# Binding the strands and loops of a bacterial kinase fragment

How do you grip a surface made of short strands and loops, where small hydrocarbon side chains lie beside exposed backbone and scattered charges? A binder has to cover the greasy parts while giving each polar group it buries a partner to replace water. We meet that problem in a sequence from a non-specific serine/threonine protein kinase of Pseudomonadota, possibly a single domain of it.

Here is the target: MGAIELPDGALMVSNIAGGISLVSDNILARSINNDLASPGPGIVRAGADSVYIVDYGGTTVSHVDRNGKRTVIADGLRSPVGMALAPDGSLTVATWGANAAFRIDSSRTNL

And here is our starting minibinder, 76 residues long: EKVYTVSGYYRAANESEAEKVAEETKKKIEKAGYTAIPFVMFGPYSGNYIVVINIFKKDLDDDDVDELRVIIPKRN

Backbone model:
């Protein structure tokens, strides 16, 4: 499970049991996206209002905005667990099953 | 109905307060019959320690959210 703070102070929070929430001005928020089997813990900020997030319970890396809109940017990753955004705009994703890191090209992140 | 999860936060003055709030809030939530998994982070934009609490239960619905808001009222 993980969280990332957005520039306005709101949090994008993943719950490993499922669901992604936007938590701001409020001690409780229900999930705004429930498409992932076990979101996170790999999460990085994509922009002021969005994140890239792994689905540990699945095979994807997705972009999720603050409204909960999900776009799959990579698939076929076996139990992705960790993720970092490189200076060149690419993503490095660590996978549980492969004991390896995979790179998602910056053309897919359009930073 | 769709399965929901609920997340919450509390902005703390320091790390010690954050850890105390995390433990106390976990106990209240679990006493009410939910699973609660808290963690403490630092918010680089806000400059605060933050308690994040992930809450779940099978078939969690809007009535559960209303109950949790009573148990864990919003701080000002």
């Amino acid at each position: 499970m993980g969280a990332i703070e957005l520039p306005d102070g709101a949090l994008m929070v993943s719950n490993i049991a499922g669901g992604i929430s936007l938590v701001s001005d409020n001690i409780l928020a229900r999930s705004i996206n429930n498409d992932l089997a076990s979101p996170g813990p790999g999460i990085v900020r994509a922009g002021a209002d969005s994140v890239y997030i792994v689905d540990y319970g699945g095979t994807t890396v997705s972009h999720v905005d603050r409204n909960g809109k999900r776009t799959v940017i990579a698939d076929g990753l076996r139990s992705p667990v960790g993720m970092a955004l490189a200076p060149d705009g690419s993503l490095t994703v660590a996978t549980w099953g492969a004991n390896a890191a995979f790179r998602i090209d910056s053309s897919r992140t359009n930073l | 109905e769709k399965v929901y999860t609920v997340s919450g936060y509390y902005r703390a003055a320091n790390e010690s307060e954050a850890e105390k709030v995390a433990e106390e809030t976990k106990k209240k939530i679990e006493k009410a019959g939910y699973t609660a998994i808290p963690f403490v982070m630092f918010g680089p934009y806000s400059g605060n320690y933050i308690v994040v609490i992930n809450i779940f239960k099978k078939d969690l619905d809007d009535d559960d959210v209303d109950e949790l808001r009573v148990i864990i009222p919003k701080r000002n």

Every structure and outcome here comes from computation, and no affinity has been measured. In each round, a script edits the best design so far, which we call the parent sequence, and we compare the variant with it.

## The first strand and its neighbours

Round one, G8Y+M41F, is predicted to impair binding. On the binder's first strand, Gly8 only grazes the target, whereas tyrosine rests against target Ile27 and Leu28. On its second strand, Phe41 keeps methionine's contact with target Leu11 and adds Ala3. But binder Ser7, Tyr9 and Phe39 all give up interactions, so the added bulk may disturb the neighbours. We keep the parent sequence.

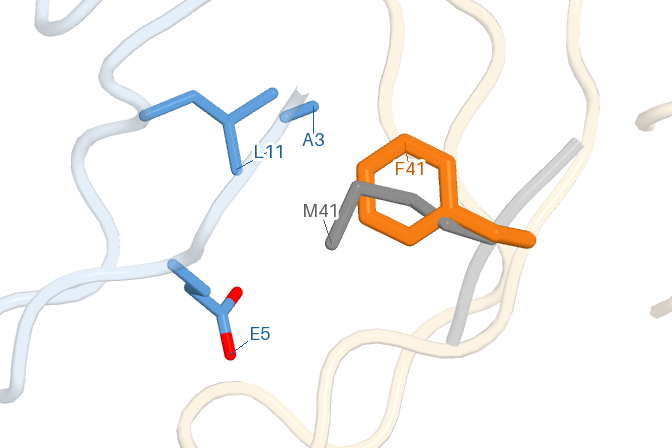
M41F beside target Ala3, Glu5 and Leu11, with the old side chain gray, the new one orange and target residues blue, as in all close-ups. These views use one predicted model apiece and draw its polar contacts as dashes; the text goes by what most predictions agree on, which may be fewer bonds.

Round two brings T5E+S46H, which is expected to reduce affinity. Binder Thr5, just before the first strand, hydrogen-bonds to the backbone of target Gly18 and pairs backbones with Ser31. The longer glutamate trades those links for bonds to target Asn15, Ile16 and Ala17. In another binder loop, His46 still bonds to target Glu5 but lacks serine's backbone bond to it. Either lost anchor could be responsible, and both edits are dropped.

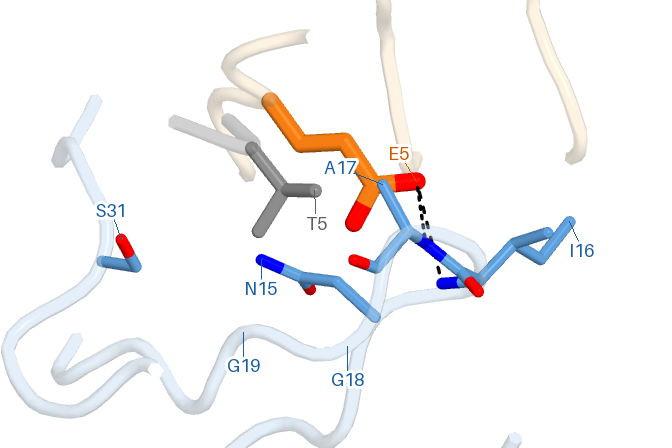
T5E among target Asn15, Ile16, Ala17, Gly18, Gly19 and Ser31.

With Y9S+D66K+L68I in round three, predicted binding is about the same. Binder Tyr9 covers target Leu11, Val23 and Ser24 and pairs backbones with Ile27; serine makes only glancing contact. On the binder's second helix, Ile68 meets target Leu28 more fully than leucine does, and position 66 has no lasting contact either way. The large ring may be dispensable, or isoleucine may compensate. The parent sequence stays.

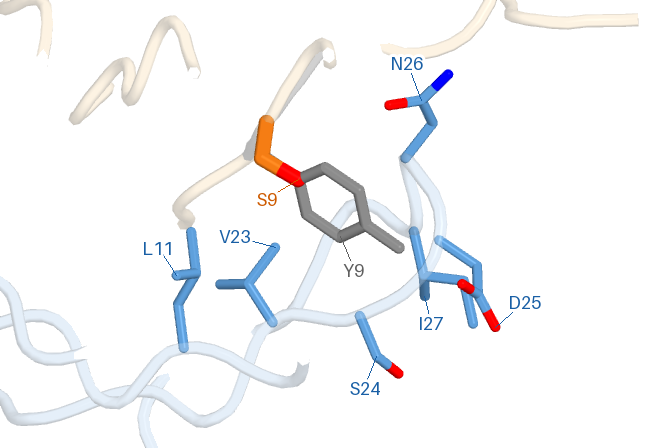
Y9S facing target Leu11, Val23, Ser24, Asp25, Asn26 and Ile27.

## The loop over target Glu5 and the flanking charges

Round four's variant, Y45Q+F56L+L68V, is predicted to bind worse. Binder Tyr45 lies across target Glu5, Leu6 and Pro7 and hydrogen-bonds to Arg45. Glutamine covers the same stretch without that bond, and binder Met41 and Pro44 lose contacts nearby. Meanwhile binder Leu56, on the third strand, adds target Ile16 to its contact with Ala17, and Val68 reaches target Leu28. The missing ring is a plausible cause, though not an isolated one. We discard all three edits.

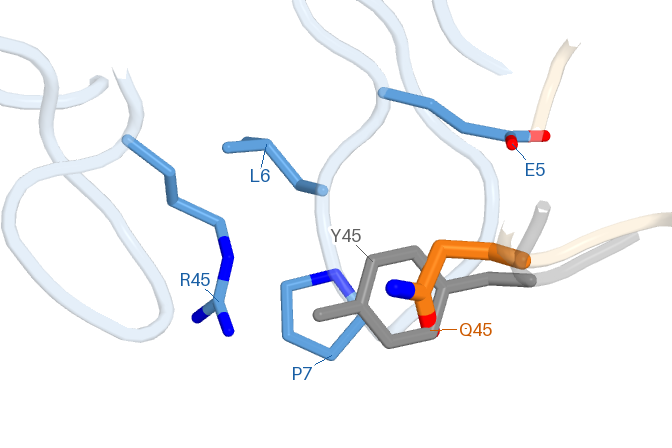
Y45Q over target Glu5, Leu6, Pro7 and Arg45.

In round five, Y4R+Y9S is expected to leave affinity roughly unchanged. Binder Tyr4 leans against target Arg30, while arginine, bearing the same charge as that partner, finds no stable contact. Binder Ser9 again just brushes the target. With a different companion edit, this strengthens the inference that the ring at position 9 is optional. Neither edit is adopted.

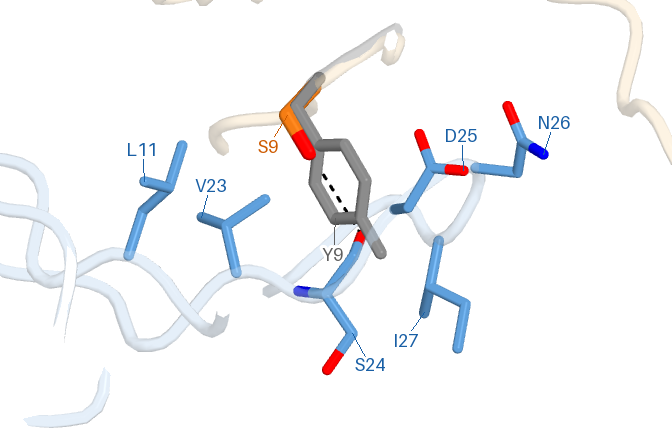
Y9S alongside target Leu11 and the stretch from Val23 to Ile27.

Round six, R11E+F56L, also makes little difference to predicted binding. Binder Arg11 forms a salt bridge with target Glu5 and bonds to the backbone of Gly9; glutamate does neither. Binder Leu56 now only skims target Ala17. New hydrogen bonds from binder Asn54 to target Asn15 and Ile16 may offset the losses, so a salt bridge is not automatically essential. We stay with the parent sequence.

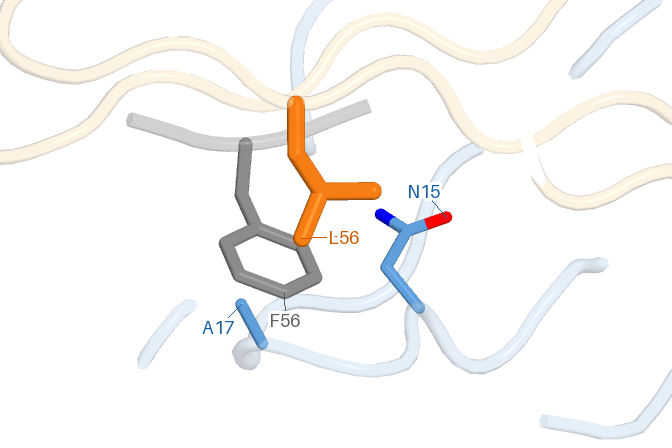
F56L next to target Asn15 and Ala17.

For round seven we have Y45K+D62S, predicted to impair binding. Binder Lys45 keeps the backbone bond to target Glu5 but loses Leu6 and the bond to target Arg45. On the binder's second helix, Ser62 gives up aspartate's salt bridge with target Arg30. A flexible chain probably covers this loop site less well than a ring, but the lost charge pair could matter too. Both edits are set aside.

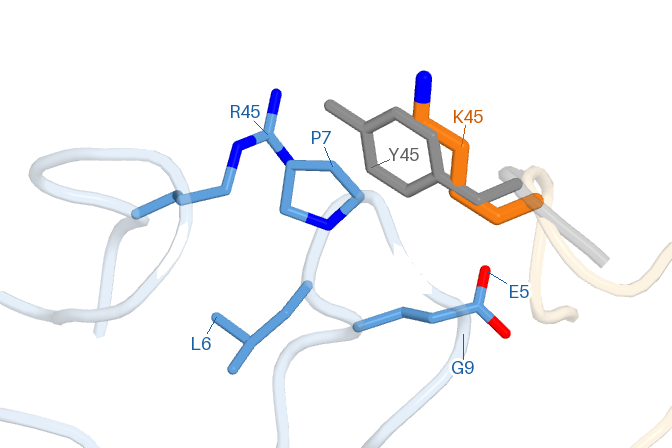
Y45K near target Glu5, Leu6, Pro7, Gly9 and Arg45.

## The target loop from Ser24 to Ser31

Round eight combines G8Y+Y9S+R75K and is predicted to bind better. Binder Tyr8 lies against target Asn26, Ile27 and Leu28, and hydrogen-bonds to Asn26. Binder Ser9 bonds to the backbone of target Ser24, and the backbone pairing at this position shifts from Ile27 to Asn26. Near the binder's tail, Lys75 forms a salt bridge with target Asp25, which binder Arg11 now contacts too.

Recall that G8Y and Y9S each appear earlier without a gain. Perhaps moving the ring along by one position lets the target loop settle differently, although Lys75 may share the credit. All three edits enter the parent sequence.

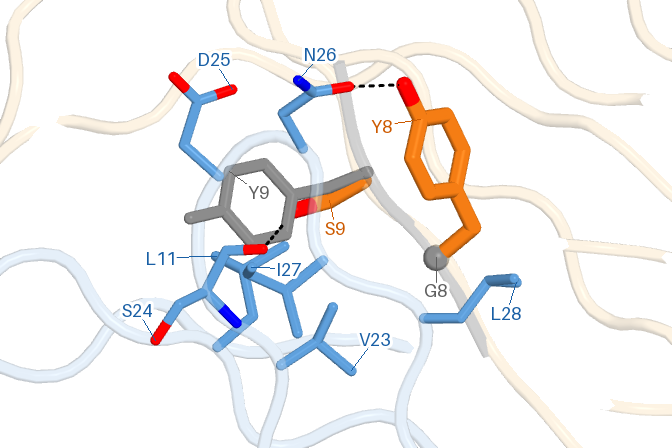
Y9S and G8Y with target Leu11 and the stretch from Val23 to Leu28.

Round nine, V6K+S9A, is expected to reduce affinity sharply. Binder Lys6 retains valine's contact with target Leu28 but puts a positive charge close to target Arg30. Binder Ala9 has no hydroxyl, and serine's bonds to target Ser24 and Asn26 disappear. Binder Thr5 also loses its pairing with target Ser31. Repulsion and lost hydrogen bonds could both loosen this strand, and we keep neither edit.

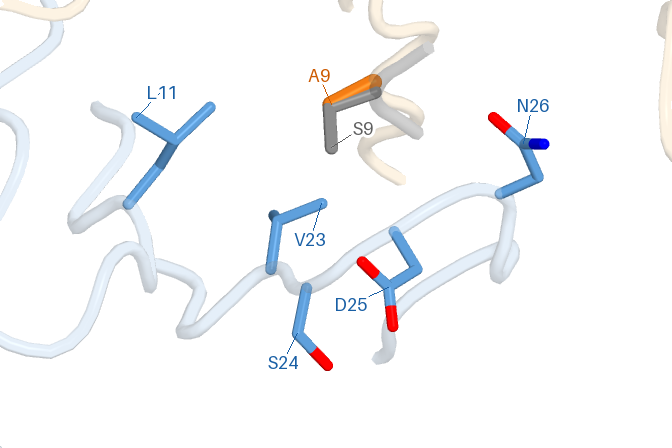
S9A opposite target Leu11, Val23, Ser24, Asp25 and Asn26.

The round ten variant, T5V+D62S, is predicted to bind worse. Valine has nearly threonine's shape, with a methyl in place of the hydroxyl. At binder position 5 it still touches target Asn15 and Gly18, but the hydrogen bonds to Gly18 and Ser31 are gone. Binder Ser62 again forfeits the salt bridge with target Arg30. Shape alone may not be enough at position 5, though we cannot separate the two losses. The parent sequence stands.

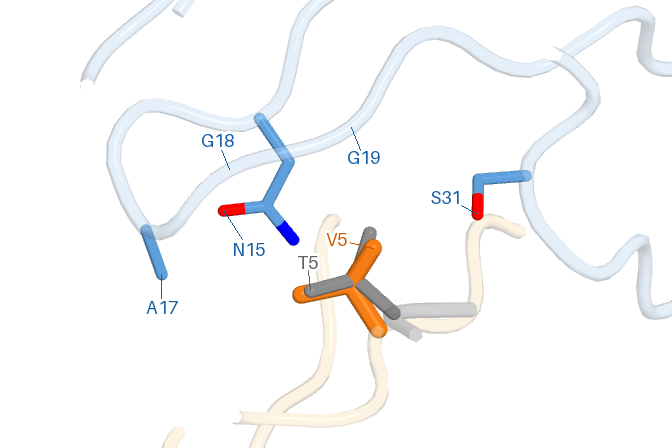
T5V among target Asn15, Ala17, Gly18, Gly19 and Ser31.

## The face of the binder's sheet and its loops

Round eleven, V52H+N54D, is predicted to impair binding severely. Both positions lie on the binder's third strand. Val52 rests on target Val13, and histidine pushes a larger, polar ring among target Leu11, Val13 and Val23. Binder Asp54 exchanges asparagine's bond to the backbone of target Ser14 for bonds to Asn15 and Ile16. Burying polar or charged groups here may cost more than the new contacts repay. We drop the pair.

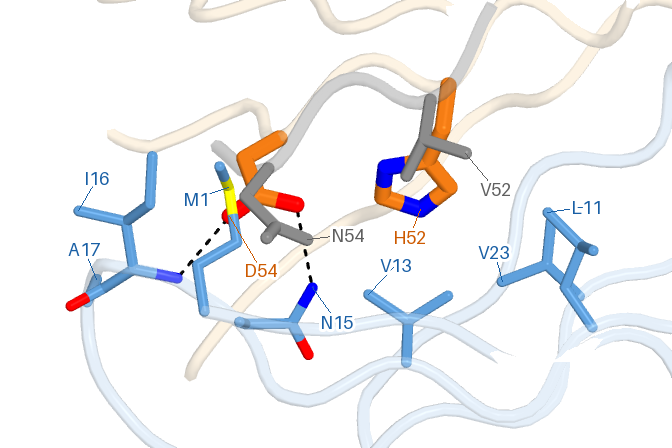
N54D and V52H with target Met1, Leu11, Val13, Asn15, Ile16, Ala17 and Val23.

In round twelve, G43N+S46H is expected to reduce affinity greatly. Binder Asn43, on the second strand, gains a hydrogen bond to target Glu5, while His46 again lacks serine's backbone bond to it. Distant contacts from binder Thr5 and Ser7 vanish too. Glycine allows backbone shapes that most residues resist, so these larger side chains may distort the turn and shift the binder. Neither is retained.

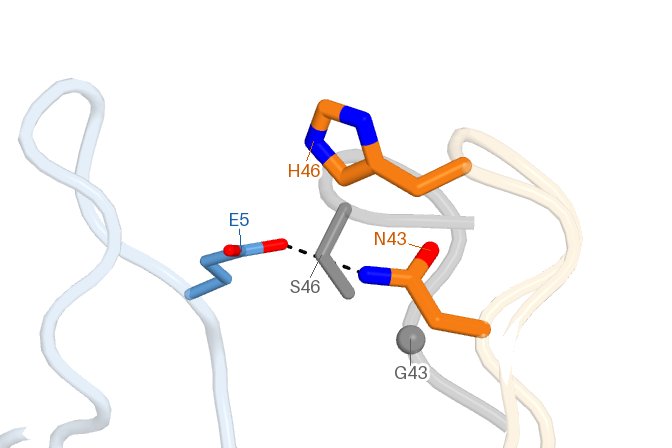
S46H and G43N beside target Glu5, with the old binder laid onto the new pose.

Y45W+P73E, in round thirteen, is predicted to bind about as well as the parent sequence. Binder Trp45 covers target Glu5, Leu6 and Pro7 without bonding to Arg45. In the binder's tail, Glu73 loses proline's faint contact with target Asn26, and the bridge from Lys75 to target Asp25 goes as well. Set beside glutamine and lysine, tryptophan suggests that an aromatic surface at position 45 matters more than the hydrogen bond. We carry neither edit forward.

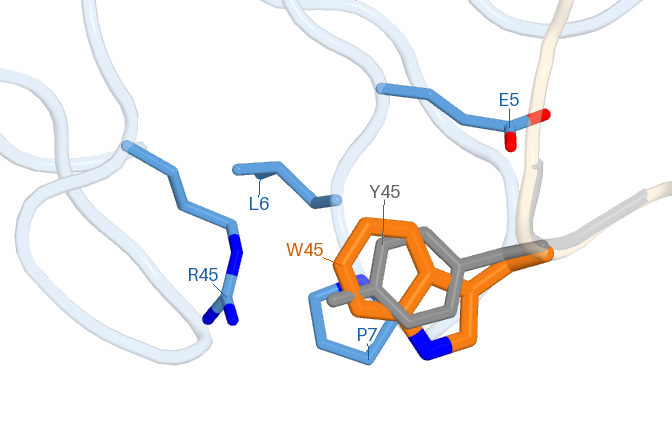
Y45W across target Glu5, Leu6, Pro7 and Arg45.

Round fourteen, V52I+F56Q, is predicted to impair binding. Binder Ile52 reaches target Leu11 as well as Val13, and Gln56 adds a hydrogen bond to target Asn15 while staying against Ala17. Locally these look like gains, although binder Thr5 loses its contact with target Ala17 and a bond to Ser31. The contacts offer no clear explanation, and the parent sequence remains.

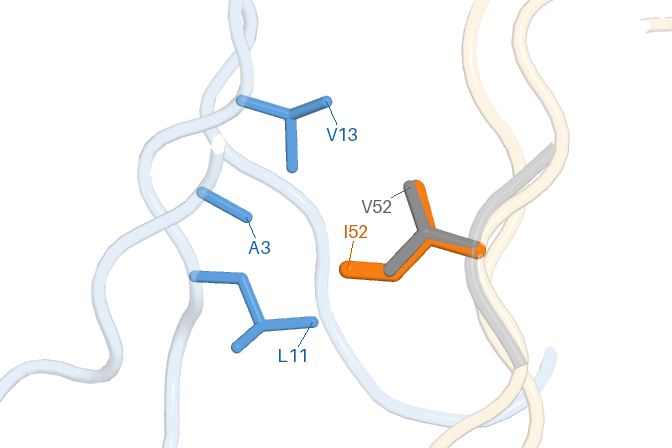
V52I facing target Ala3, Leu11 and Val13.

Round fifteen's R11E+I55K+F56N is predicted to bind far worse. The variant has no reliable modelled placement, so we can only say what is at stake. In the parent sequence, binder Arg11 engages target Gly9 and Asp25, the backbone of Ile55 bonds to target Asn15, and Phe56 covers target Ala17. Glutamate might repel Asp25, a partner Arg11 lacks in round six, or two polar replacements might unsettle the third strand. All three are discarded.

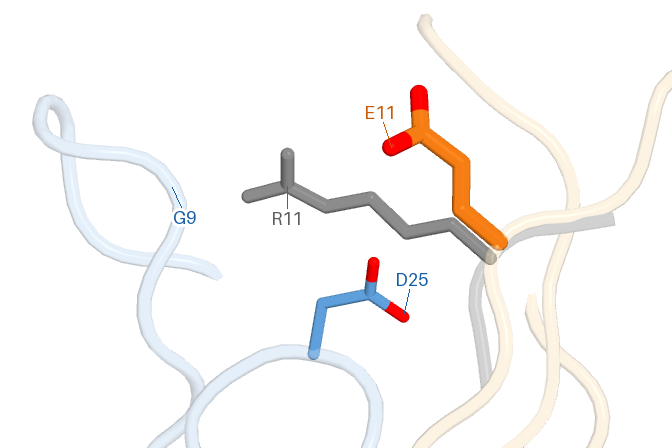
R11E near target Gly9 and Asp25, with the variant laid onto the earlier design's pose.

## Around target Leu28 and Ala29

Round sixteen, V3L+L68I, is expected to enhance affinity. Near the binder's start, leucine grazes target Asn34 just as valine does, and on the helix, isoleucine meets target Leu28 just as leucine does. The differences lie elsewhere: binder Val6 extends over target Ala29 and Arg30, and Pro73 gains a backbone bond to target Asn26, while Tyr8, Ser9 and Arg69 each lose an interaction. A subtle reseating is possible, but the contacts do not settle the cause. Both edits join the parent sequence.

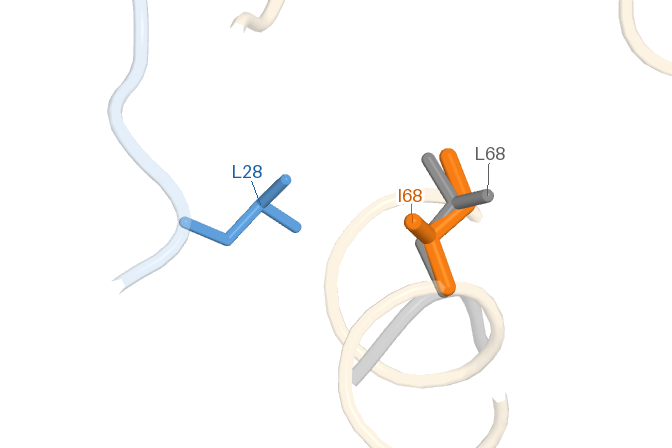
L68I against target Leu28.

In round seventeen, T5S+S7A+M41F is predicted to bind much worse. Binder Ser5 keeps the bond to target Gly18 and the pairing with Ser31, but loses Ala17 and a further bond to Ser31. Binder Ala7 still pairs with target Ala29 but no longer reaches Val13. Binder Phe41 touches the same target residues as methionine, Ala3 and Leu11. Trimming the two small side chains may leave gaps, or the rigid ring may fit poorly. We keep none of these.

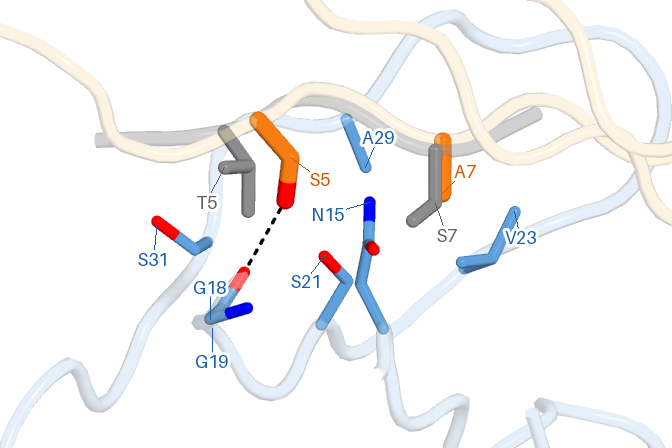
T5S and S7A with target Asn15, Gly18, Gly19, Ser21, Val23, Ala29 and Ser31.

Round eighteen, S7A+F39H+M41F, brings a large drop in expected affinity. Binder Ala7 again loses target Val13. On the second strand, binder Phe39 covers target Met1, Gly2 and Ala3, whereas histidine merely brushes Met1, and Phe41 loses target Leu11. Binder Thr5 and Tyr8 shed hydrogen bonds too. The hydrophobic cover seems to be coming apart, though no single edit can be blamed. The parent sequence is unchanged.

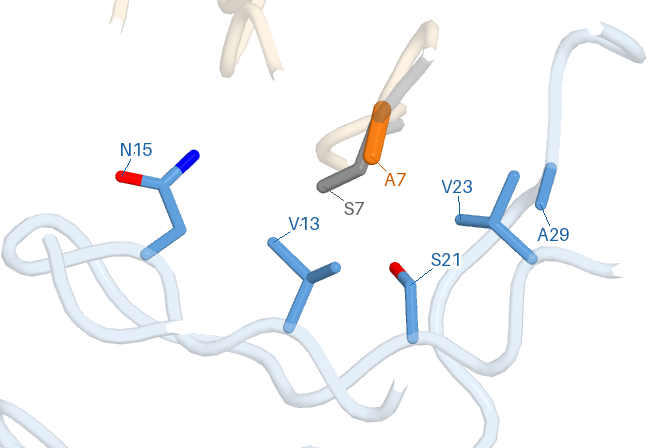
S7A among target Val13, Asn15, Ser21, Val23 and Ala29.

## What this target asks of a binder

The best design overall comes from round sixteen and carries V3L+G8Y+Y9S+L68I+R75K. It is predicted to bind far better than the starting design, and its interface is modelled with confidence.

Its sequence is: EKLYTVSYSYRAANESEAEKVAEETKKKIEKAGYTAIPFVMFGPYSGNYIVVINIFKKDLDDDDVDEIRVIIPKKN

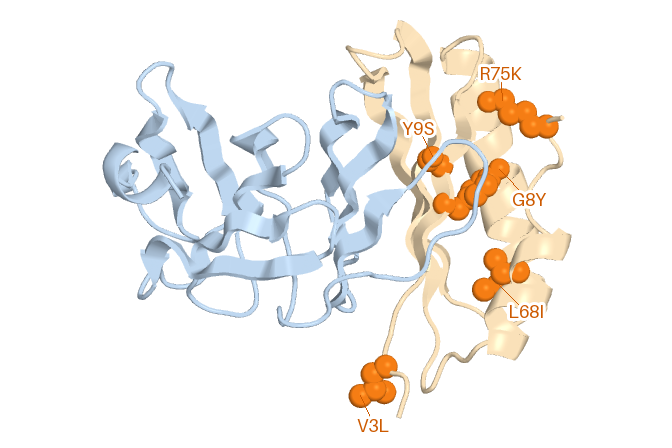
The whole final complex, with the target pale blue, the binder pale orange and the side chains that differ from the start as orange spheres.

Since the edits always come in groups, our advice for each position is an inference. The predictions favor a first strand that pairs backbones with the target's loop from Asn26 to Ser31. That means small hydroxyl side chains at binder Thr5, Ser7 and Ser9, an uncharged Val6, and an aromatic Tyr8 accompanied by the small residue at 9.

On the sheet, they favor hydrophobic Phe39, flexible Met41 and compact Val52 over target Ala3, Leu11 and Val13, with neutral Asn54 and nonpolar Phe56 toward target Asn15 and Ala17. By target Glu5, they favor small binder residues at 43 and 46 around an aromatic at 45. At the rim, the favored design sets binder Ile68 against target Leu28, Asp62 against Arg30, and Lys75 against Asp25.

They argue against lysine at binder position 6, polar groups in the hydrophobic patch, and phenylalanine at 41, which appears only in variants predicted to bind worse. Above all, the predictions favor keeping the existing backbone hydrogen bonds over adding local contacts at their expense.